# Reading the interface between a minibinder and YghW

The surface this binder covers on YghW, an uncharacterized protein from Escherichia coli O6:H1, is mostly helical. It mixes phenylalanine, leucine and methionine side chains with charged groups and polar loop residues.

Target sequence: MNNHFGKGLMAGLKATHADSAVNVTKFCADYKRGFVLGYSHRMYEKTGDRQLSAWEAGILTRRYGLDKEMVMDFFRENNSCSTLRFFMAGYRLEN

Starting minibinder, 88 residues: DSEEEVKEIFRRIYRKLLGGKEAKTEAEAVAEFRRLVEKYAELKGGVSEKEKEEYVRHLLELHRNIKAGRFENISPEQFRAMMRILRR

Structure prediction before any mutation:
């Protein structure tokens, strides 16, 4: 069997925009988490903006119906909670 | 090709993790991962020896996947370790 997280991660890193919730209903949660993180990391690589990338990850976490705690854990930083605040702002904005 | 773009992204991430240079040997990579994890632990506080060893193990697994070109084998634990050490 394949690593669904890794496949999602590759898809997210390749993506130029995020799909709607309807378009991803066929994918499992592991794939979708990978996608969210890959997409967020691509945005970080292109912009250098941690907060923006976390905010987008929050939006997609809500959009795809994922457990926010499982995605938030990737954005914990030693010396700041602002990245988590932006994640939650994106998560709450997307309804 | 978009697959080549993703490989280049991972190579760039990996070089940043190793101070701007690609891995030389596995032993050199492990030594560098230990140094980075110790630095992270000093800044964060409350990181047990067991947790530090787990971070080093996941970074080594990530290193092996990147060197082998098996980017689809990257696990959540490996990616999380990279994010925490790279974005510390």
């Amino acid at each position: 069997m394949n690593n669904h997280f890794g496949k999602g991660l590759m898809a997210g890193l390749k993506a130029t925009h995020a799909d709607s919730a309807v378009n991803v209903t066929k994918f499992c949660a592991d794939y979708k988490r990978g996608f969210v993180l890959g997409y967020s990391h691509r945005m970080y690589e292109k912009t250098g903006d941690r907060q923006l990338s976390a905010w987008e990850a929050g939006i997609l976490t809500r959009r795809y119906g994922l457990d926010k705690e499982m995605v938030m854990d990737f954005f914990r930083e030693n010396n700041s909670c602002s990245t988590l605040r932006f994640f939650m702002a994106g998560y709450r904005l997307e309804n | 090709d978009s697959e080549e773009e993703v490989k280049e992204i991972f190579r760039r991430i990996y070089r940043k993790l190793l101070g701007g240079k690609e891995a030389k040997t596995e032993a050199e990579a492990v030594a560098e991962f230990r140094r980075l994890v110790e630095k992270y632990a000093e800044l964060k506080g409350g990181v047990s020896e067991k947790e530090k060893e787990e971070y080093v193990r996941h970074l080594l697994e990530l290193h092996r996947n990147i060197k082998a070109g098996r980017f689809e084998n990257i696990s959540p634990e490996q990616f999380r370790a990279m994010m925490r050490i790279l974005r510390r």

All structures and binding changes here are computed predictions, not laboratory measurements.

Each round mutates the template, meaning the best design so far, and is compared with it. The starting design is the first template. Target residues are always marked as such, and all others belong to the binder.

## Round 1

Problem: Arg12, in helix 1, forms a salt bridge with target Glu45. What is the binding consequence of histidine in place of Arg12?

Solution: Predicted binding is greatly reduced, and the template stays. The variant cannot be placed reliably on the target, so its contacts are unknown. Histidine is shorter than arginine and mostly uncharged, so it probably cannot maintain the salt bridge.

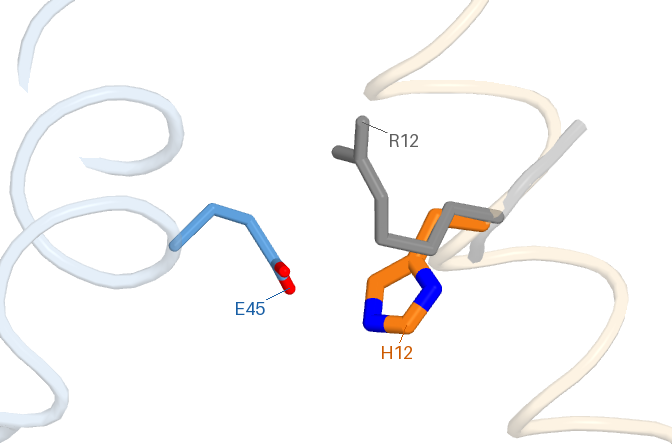
Histidine (orange) in place of Arg12 (gray), with target Glu45 (blue). The close-ups each come from a single predicted structure, whose polar contacts are dashed; a bond that most other predictions lack is treated as absent in the text.

## Round 2

Problem: Ser2, in helix 1, rests against target Lys14. Is aspartate in place of Ser2 helpful, harmful or neutral?

Solution: It is predicted to be harmful, so serine stays. Asp2 still touches target Lys14 but forms no salt bridge with it. Elsewhere, Glu5 pairs with target Lys46, while Arg87 loses its hydrogen bond to target His41. These mixed changes do not clearly explain the decline.

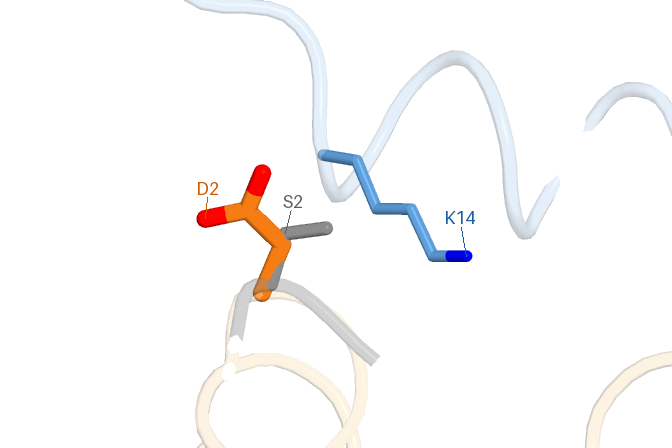
Aspartate in place of Ser2, with target Lys14.

## Round 3

Problem: Val6, in helix 1, sits among target Met10, Leu13 and Lys14, while Pro76, in helix 4, touches target Phe5. How would binding shift with tyrosine in place of Val6 and methionine in place of Pro76?

Solution: It is expected to weaken, and neither mutation is kept. No dependable bound arrangement emerges. Tyrosine may be too bulky for the space valine occupies, but the effects of the two mutations cannot be separated.

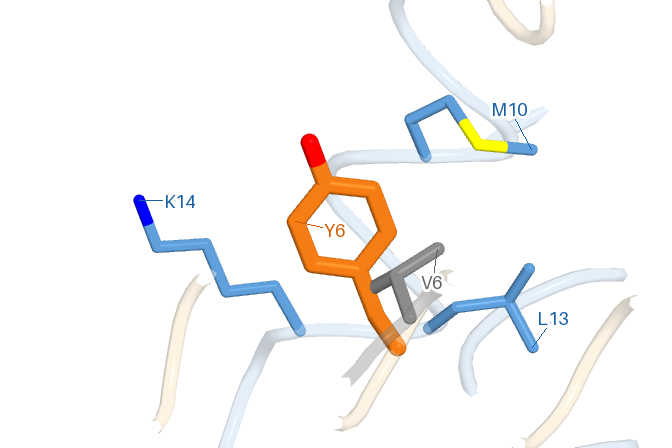
Tyrosine in place of Val6, with target Met10, Leu13 and Lys14.

## Round 4

Problem: Ile9, in helix 1, lies against target Leu13 and Glu45. Summarise the binding consequence of glutamate in place of Ile9.

Solution: Modelled binding is reduced, so isoleucine stays. Glu9 makes no lasting contact with the target, and Tyr40 and Lys44 lose their packing against target Asn78. A carboxylate probably suits neither the nonpolar leucine nor the like-charged glutamate across from this position.

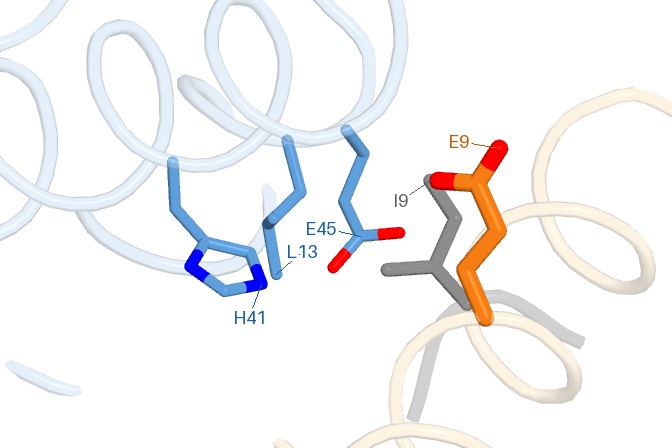
Glutamate in place of Ile9, with target Leu13, His41 and Glu45.

## Round 5

Problem: Tyr40, in helix 2, leans on target loop residue Asn78. Rate threonine in place of Tyr40: helps, hurts or neutral?

Solution: It hurts predicted binding and is dropped. Thr40 only grazes target Asn78, and Met83 loses contact with target Phe74 and Phe75. The large ring may offer reach, or support for neighbouring helices, that threonine cannot.

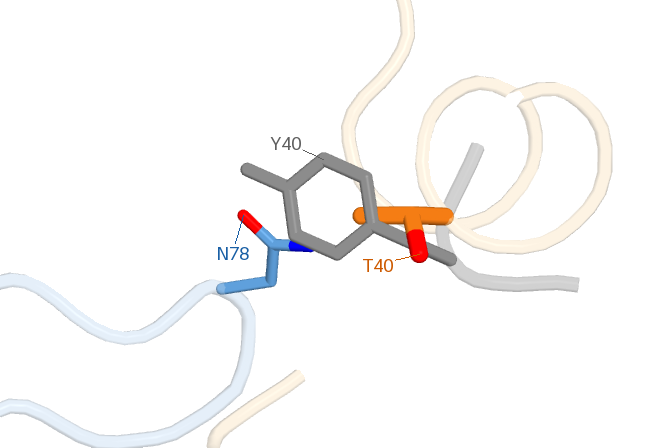
Threonine in place of Tyr40, with target Asn78.

## Round 6

Problem: Lys44, also in helix 2, touches target Asn78 too. How would binding shift with glutamate in place of Lys44?

Solution: It is expected to stay about the same, and the template is unchanged. Glu44 hardly reaches target Asn78. Arg87 now hydrogen-bonds to that asparagine, giving up target His41 and Tyr44. Since reversing it matters so little, the charge at position 44 seems unimportant.

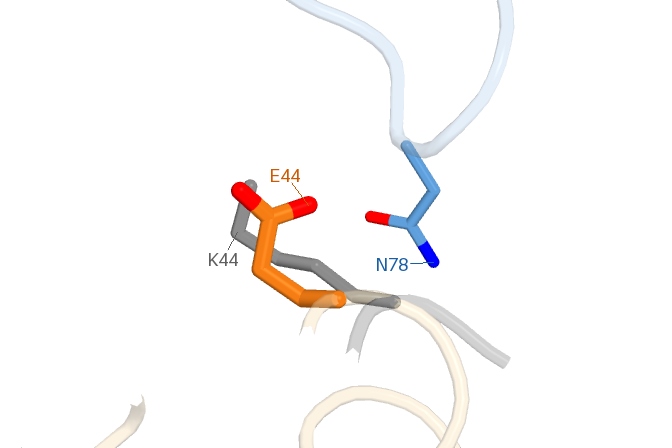
Glutamate in place of Lys44, with target Asn78.

## Round 7

Problem: Ile13, in helix 1, contacts target His41, while the terminal Arg88 has no regular target partner. Summarise the effect of asparagine in place of Ile13 together with serine in place of Arg88.

Solution: Computed binding is essentially unaltered, and neither mutation is carried forward. Asn13 hydrogen-bonds to target Glu45, and Ser88 brushes target Asn78. The new polar contact may offset the lost nonpolar one, though neither mutation is tested alone.

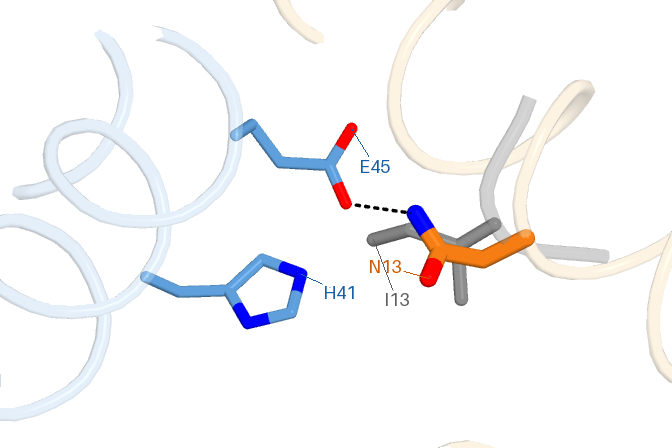
Asparagine in place of Ile13, with target His41 and Glu45.

## Round 8

Problem: In helix 4, Pro76 meets target Phe5, and Ile85 has no persistent target contact. Is serine in place of Pro76, with leucine in place of Ile85, helpful, harmful or neutral?

Solution: The pair is predicted to be neutral, so the template stands. Ser76 still meets target Phe5, and Leu85 remains unengaged. Proline's ring therefore seems dispensable for this contact.

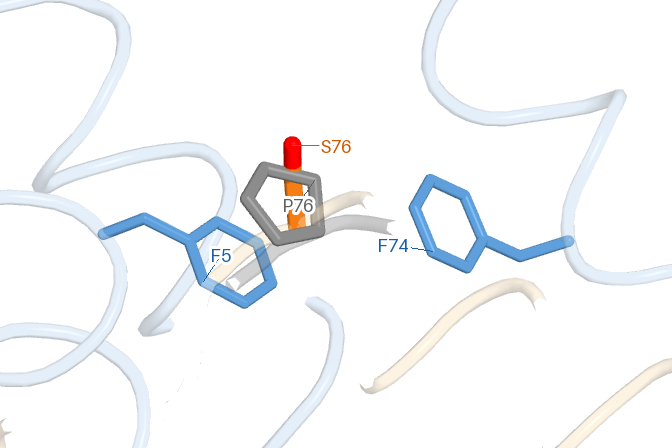
Serine in place of Pro76, with target Phe5 and Phe74.

## Round 9

Problem: The template still has Pro76 against target Phe5. How would binding shift with isoleucine in place of Pro76?

Solution: No real shift is predicted, and proline stays. Ile76 reaches target Phe74 as well as Phe5. However, Phe79 loses target His41, and Tyr40 and Lys44 loosen from target Asn78, so gains and losses may cancel.

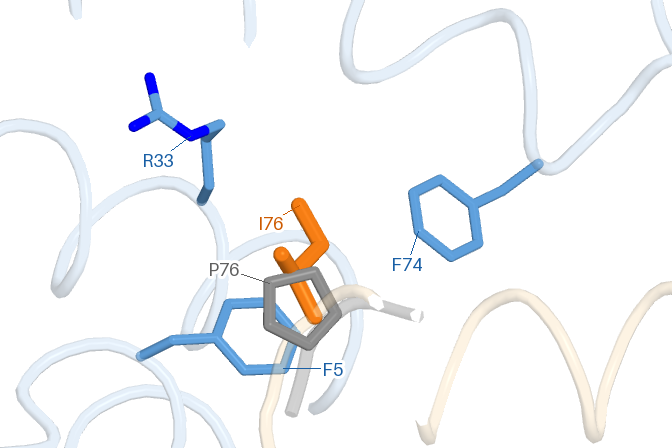
Isoleucine in place of Pro76, with target Phe5, Arg33 and Phe74.

## Round 10

Problem: Asp1, at the start of the chain, has no stable target contact, and Leu43, in helix 2, only skims target Asn78. Summarise the consequence of methionine in place of Asp1 plus aspartate in place of Leu43.

Solution: Predicted binding is reduced, and both mutations are dropped. Met1 lies against target Arg42, and Asp43 still skims target Asn78. In the loop before helix 4, Phe71 loses target Met10 and Ile74 loses target Leu9. Aspartate suits helices poorly and might unsettle the binder, but either mutation could be responsible.

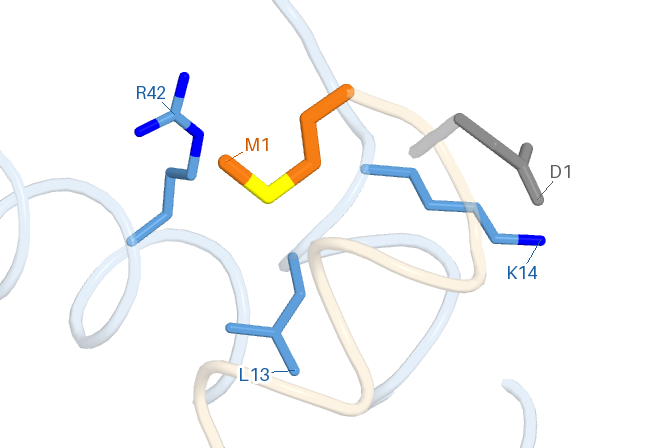
Methionine in place of Asp1, with the old binder laid onto the new pose beside target Leu13, Lys14 and Arg42.

## Round 11

Problem: Val6 contacts target Met10, Leu13 and Lys14. Phe79, in helix 4, nestles among target Phe5, Leu9, Leu37, His41 and Phe74. Rate alanine in place of Val6 with tyrosine in place of Phe79: helps, hurts or neutral?

Solution: The pair helps modelled binding, and this variant becomes the template. Ala6 touches target Leu13 and Lys14. Tyr79 keeps the ring's nonpolar neighbours and hydrogen-bonds to target His41, while Lys16 gains a salt bridge with target Glu45. A smaller residue may let helix 1 settle better, or the hydroxyl may contribute; this round cannot tell which.

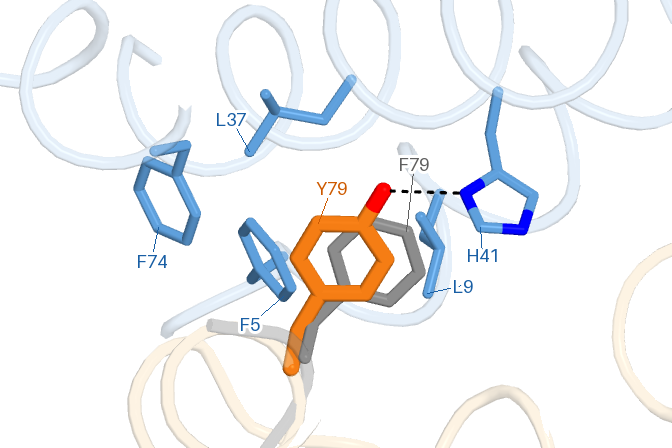
Tyrosine in place of Phe79, with target Phe5, Leu9, Leu37, His41 and Phe74.

## Round 12

Problem: In this template, Pro76 touches target Phe5 and Arg33, and Tyr79 hydrogen-bonds to target His41 from its nonpolar pocket. How would binding shift with alanine in place of Pro76 and phenylalanine in place of Tyr79?

Solution: It is expected to strengthen, and both mutations join Ala6 in the template. Ala76 touches only target Phe5, and the restored Phe79 fills the same pocket without the hydrogen bond. The contacts do not explain the gain. The hydroxyl appears unnecessary, which suggests, without proving, that Ala6 is the useful mutation in round 11.

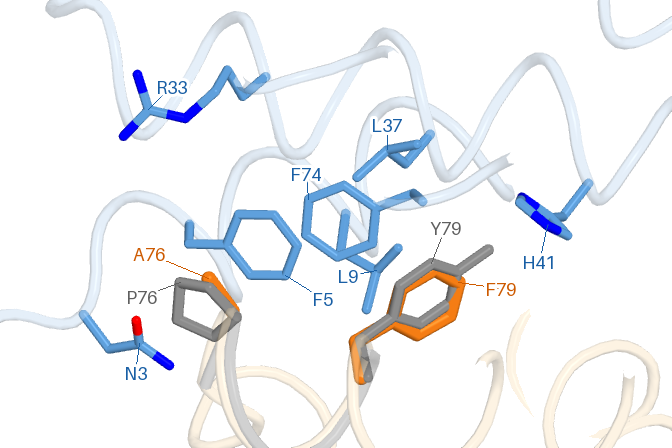
Phenylalanine in place of Tyr79 and alanine in place of Pro76, with target Asn3, Phe5, Leu9, Arg33, Leu37, His41 and Phe74.

## Round 13

Problem: Tyr40 now makes only glancing contact with target Asn78, and loop residue Phe71 rests on target Met10. Summarise the effect of threonine in place of Tyr40 with tyrosine in place of Phe71.

Solution: Computed binding is reduced, so the template holds. Both new residues keep their predecessors' contacts, but Ile74 loses target Leu9, and Arg80 comes near the like-charged target Arg33. Thr40 is the likelier cause, since it is unfavourable alone in round 5, although Tyr71 may contribute.

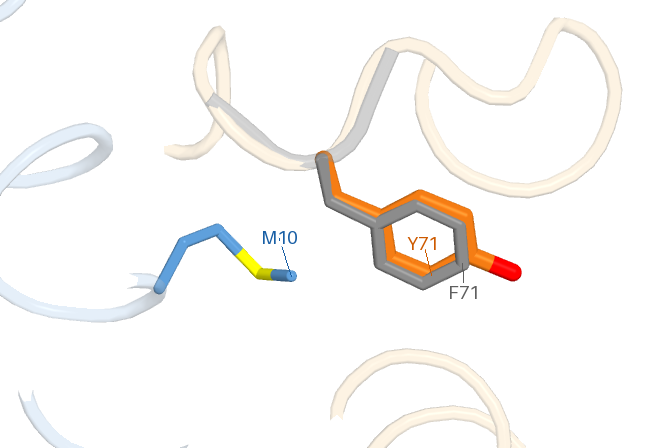
Tyrosine in place of Phe71, with target Met10.

## Round 14

Problem: Ala76 contacts just target Phe5. Is phenylalanine in place of Ala76 helpful, harmful or neutral?

Solution: It is predicted to help greatly, and Phe76 enters the template. Its ring contacts target Phe5, Met70 and Phe74. Met83 also regains target Phe74, Ile13 regains target His41, and Ile74 forms a hydrogen bond between its backbone and that of target Gly6. The broad aromatic ring probably fills a nonpolar patch that alanine, serine and proline leave open and isoleucine covers only partly. Methionine's ability to do likewise is unknown, because round 3 pairs it with Tyr6.

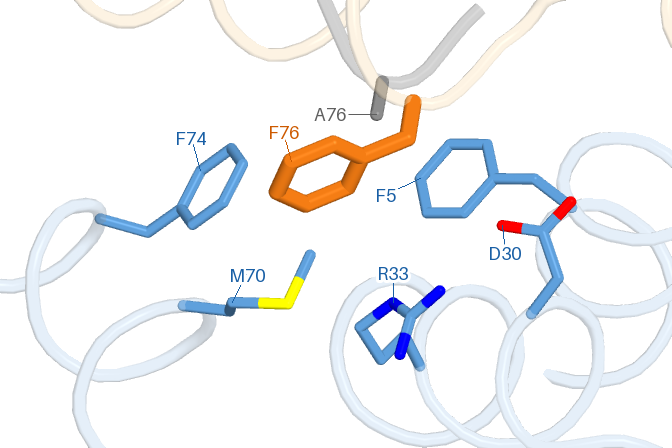
Phenylalanine in place of Ala76, with target Phe5, Asp30, Arg33, Met70 and Phe74.

## Round 15

Problem: Phe10, in helix 1, lies against target Leu9 and Leu13. How would binding shift with leucine in place of Phe10?

Solution: It is expected to strengthen, and Leu10 is kept. It touches the same two target leucines, while Ala6 gains contact with target Met10. The smaller, still nonpolar side chain may let helix 1 fit more closely.

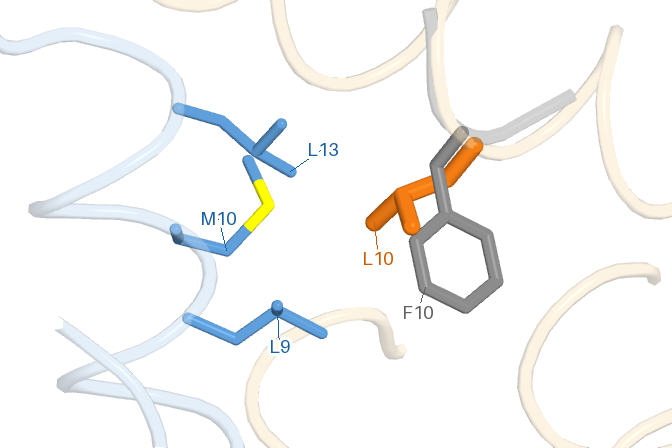
Leucine in place of Phe10, with target Leu9, Met10 and Leu13.

## What YghW wants from a binder

The best design overall comes from round 15, with far better predicted binding than the start and a confidently modelled interface. It carries alanine in place of Val6, leucine in place of Phe10 and phenylalanine in place of Pro76.

Final sequence: DSEEEAKEILRRIYRKLLGGKEAKTEAEAVAEFRRLVEKYAELKGGVSEKEKEEYVRHLLELHRNIKAGRFENISFEQFRAMMRILRR

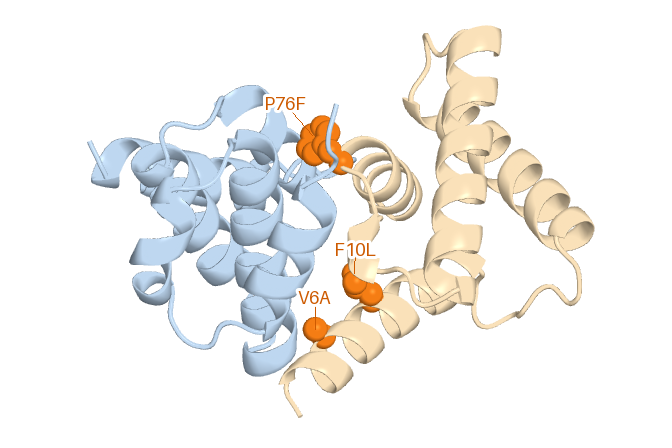
The whole final complex, with the target pale blue, the binder pale orange and side chains that differ from the start as orange spheres.

The predictions favor aromatic rings on helix 4. Phe76 covers target Phe5, Met70 and Phe74, while Phe79 extends the cluster to target Leu9 and Leu37 with no apparent need for a hydroxyl. On helix 1 they favor more compact nonpolar side chains around target Leu13: isoleucine at 9, leucine at 10 and, less certainly, alanine at 6.

Polar contacts border this core. The predictions strongly favor keeping Arg12 opposite target Glu45. The final model also pairs Arg84 with target Asp73 and links the backbone of residues 73 and 74 to target Asn3, though no round mutates these positions.

The predictions argue against histidine at 12, glutamate at 9, aspartate at 2 and threonine at 40. Tyrosine at 6 and aspartate at 43 are also suspect, although each appears only alongside another mutation.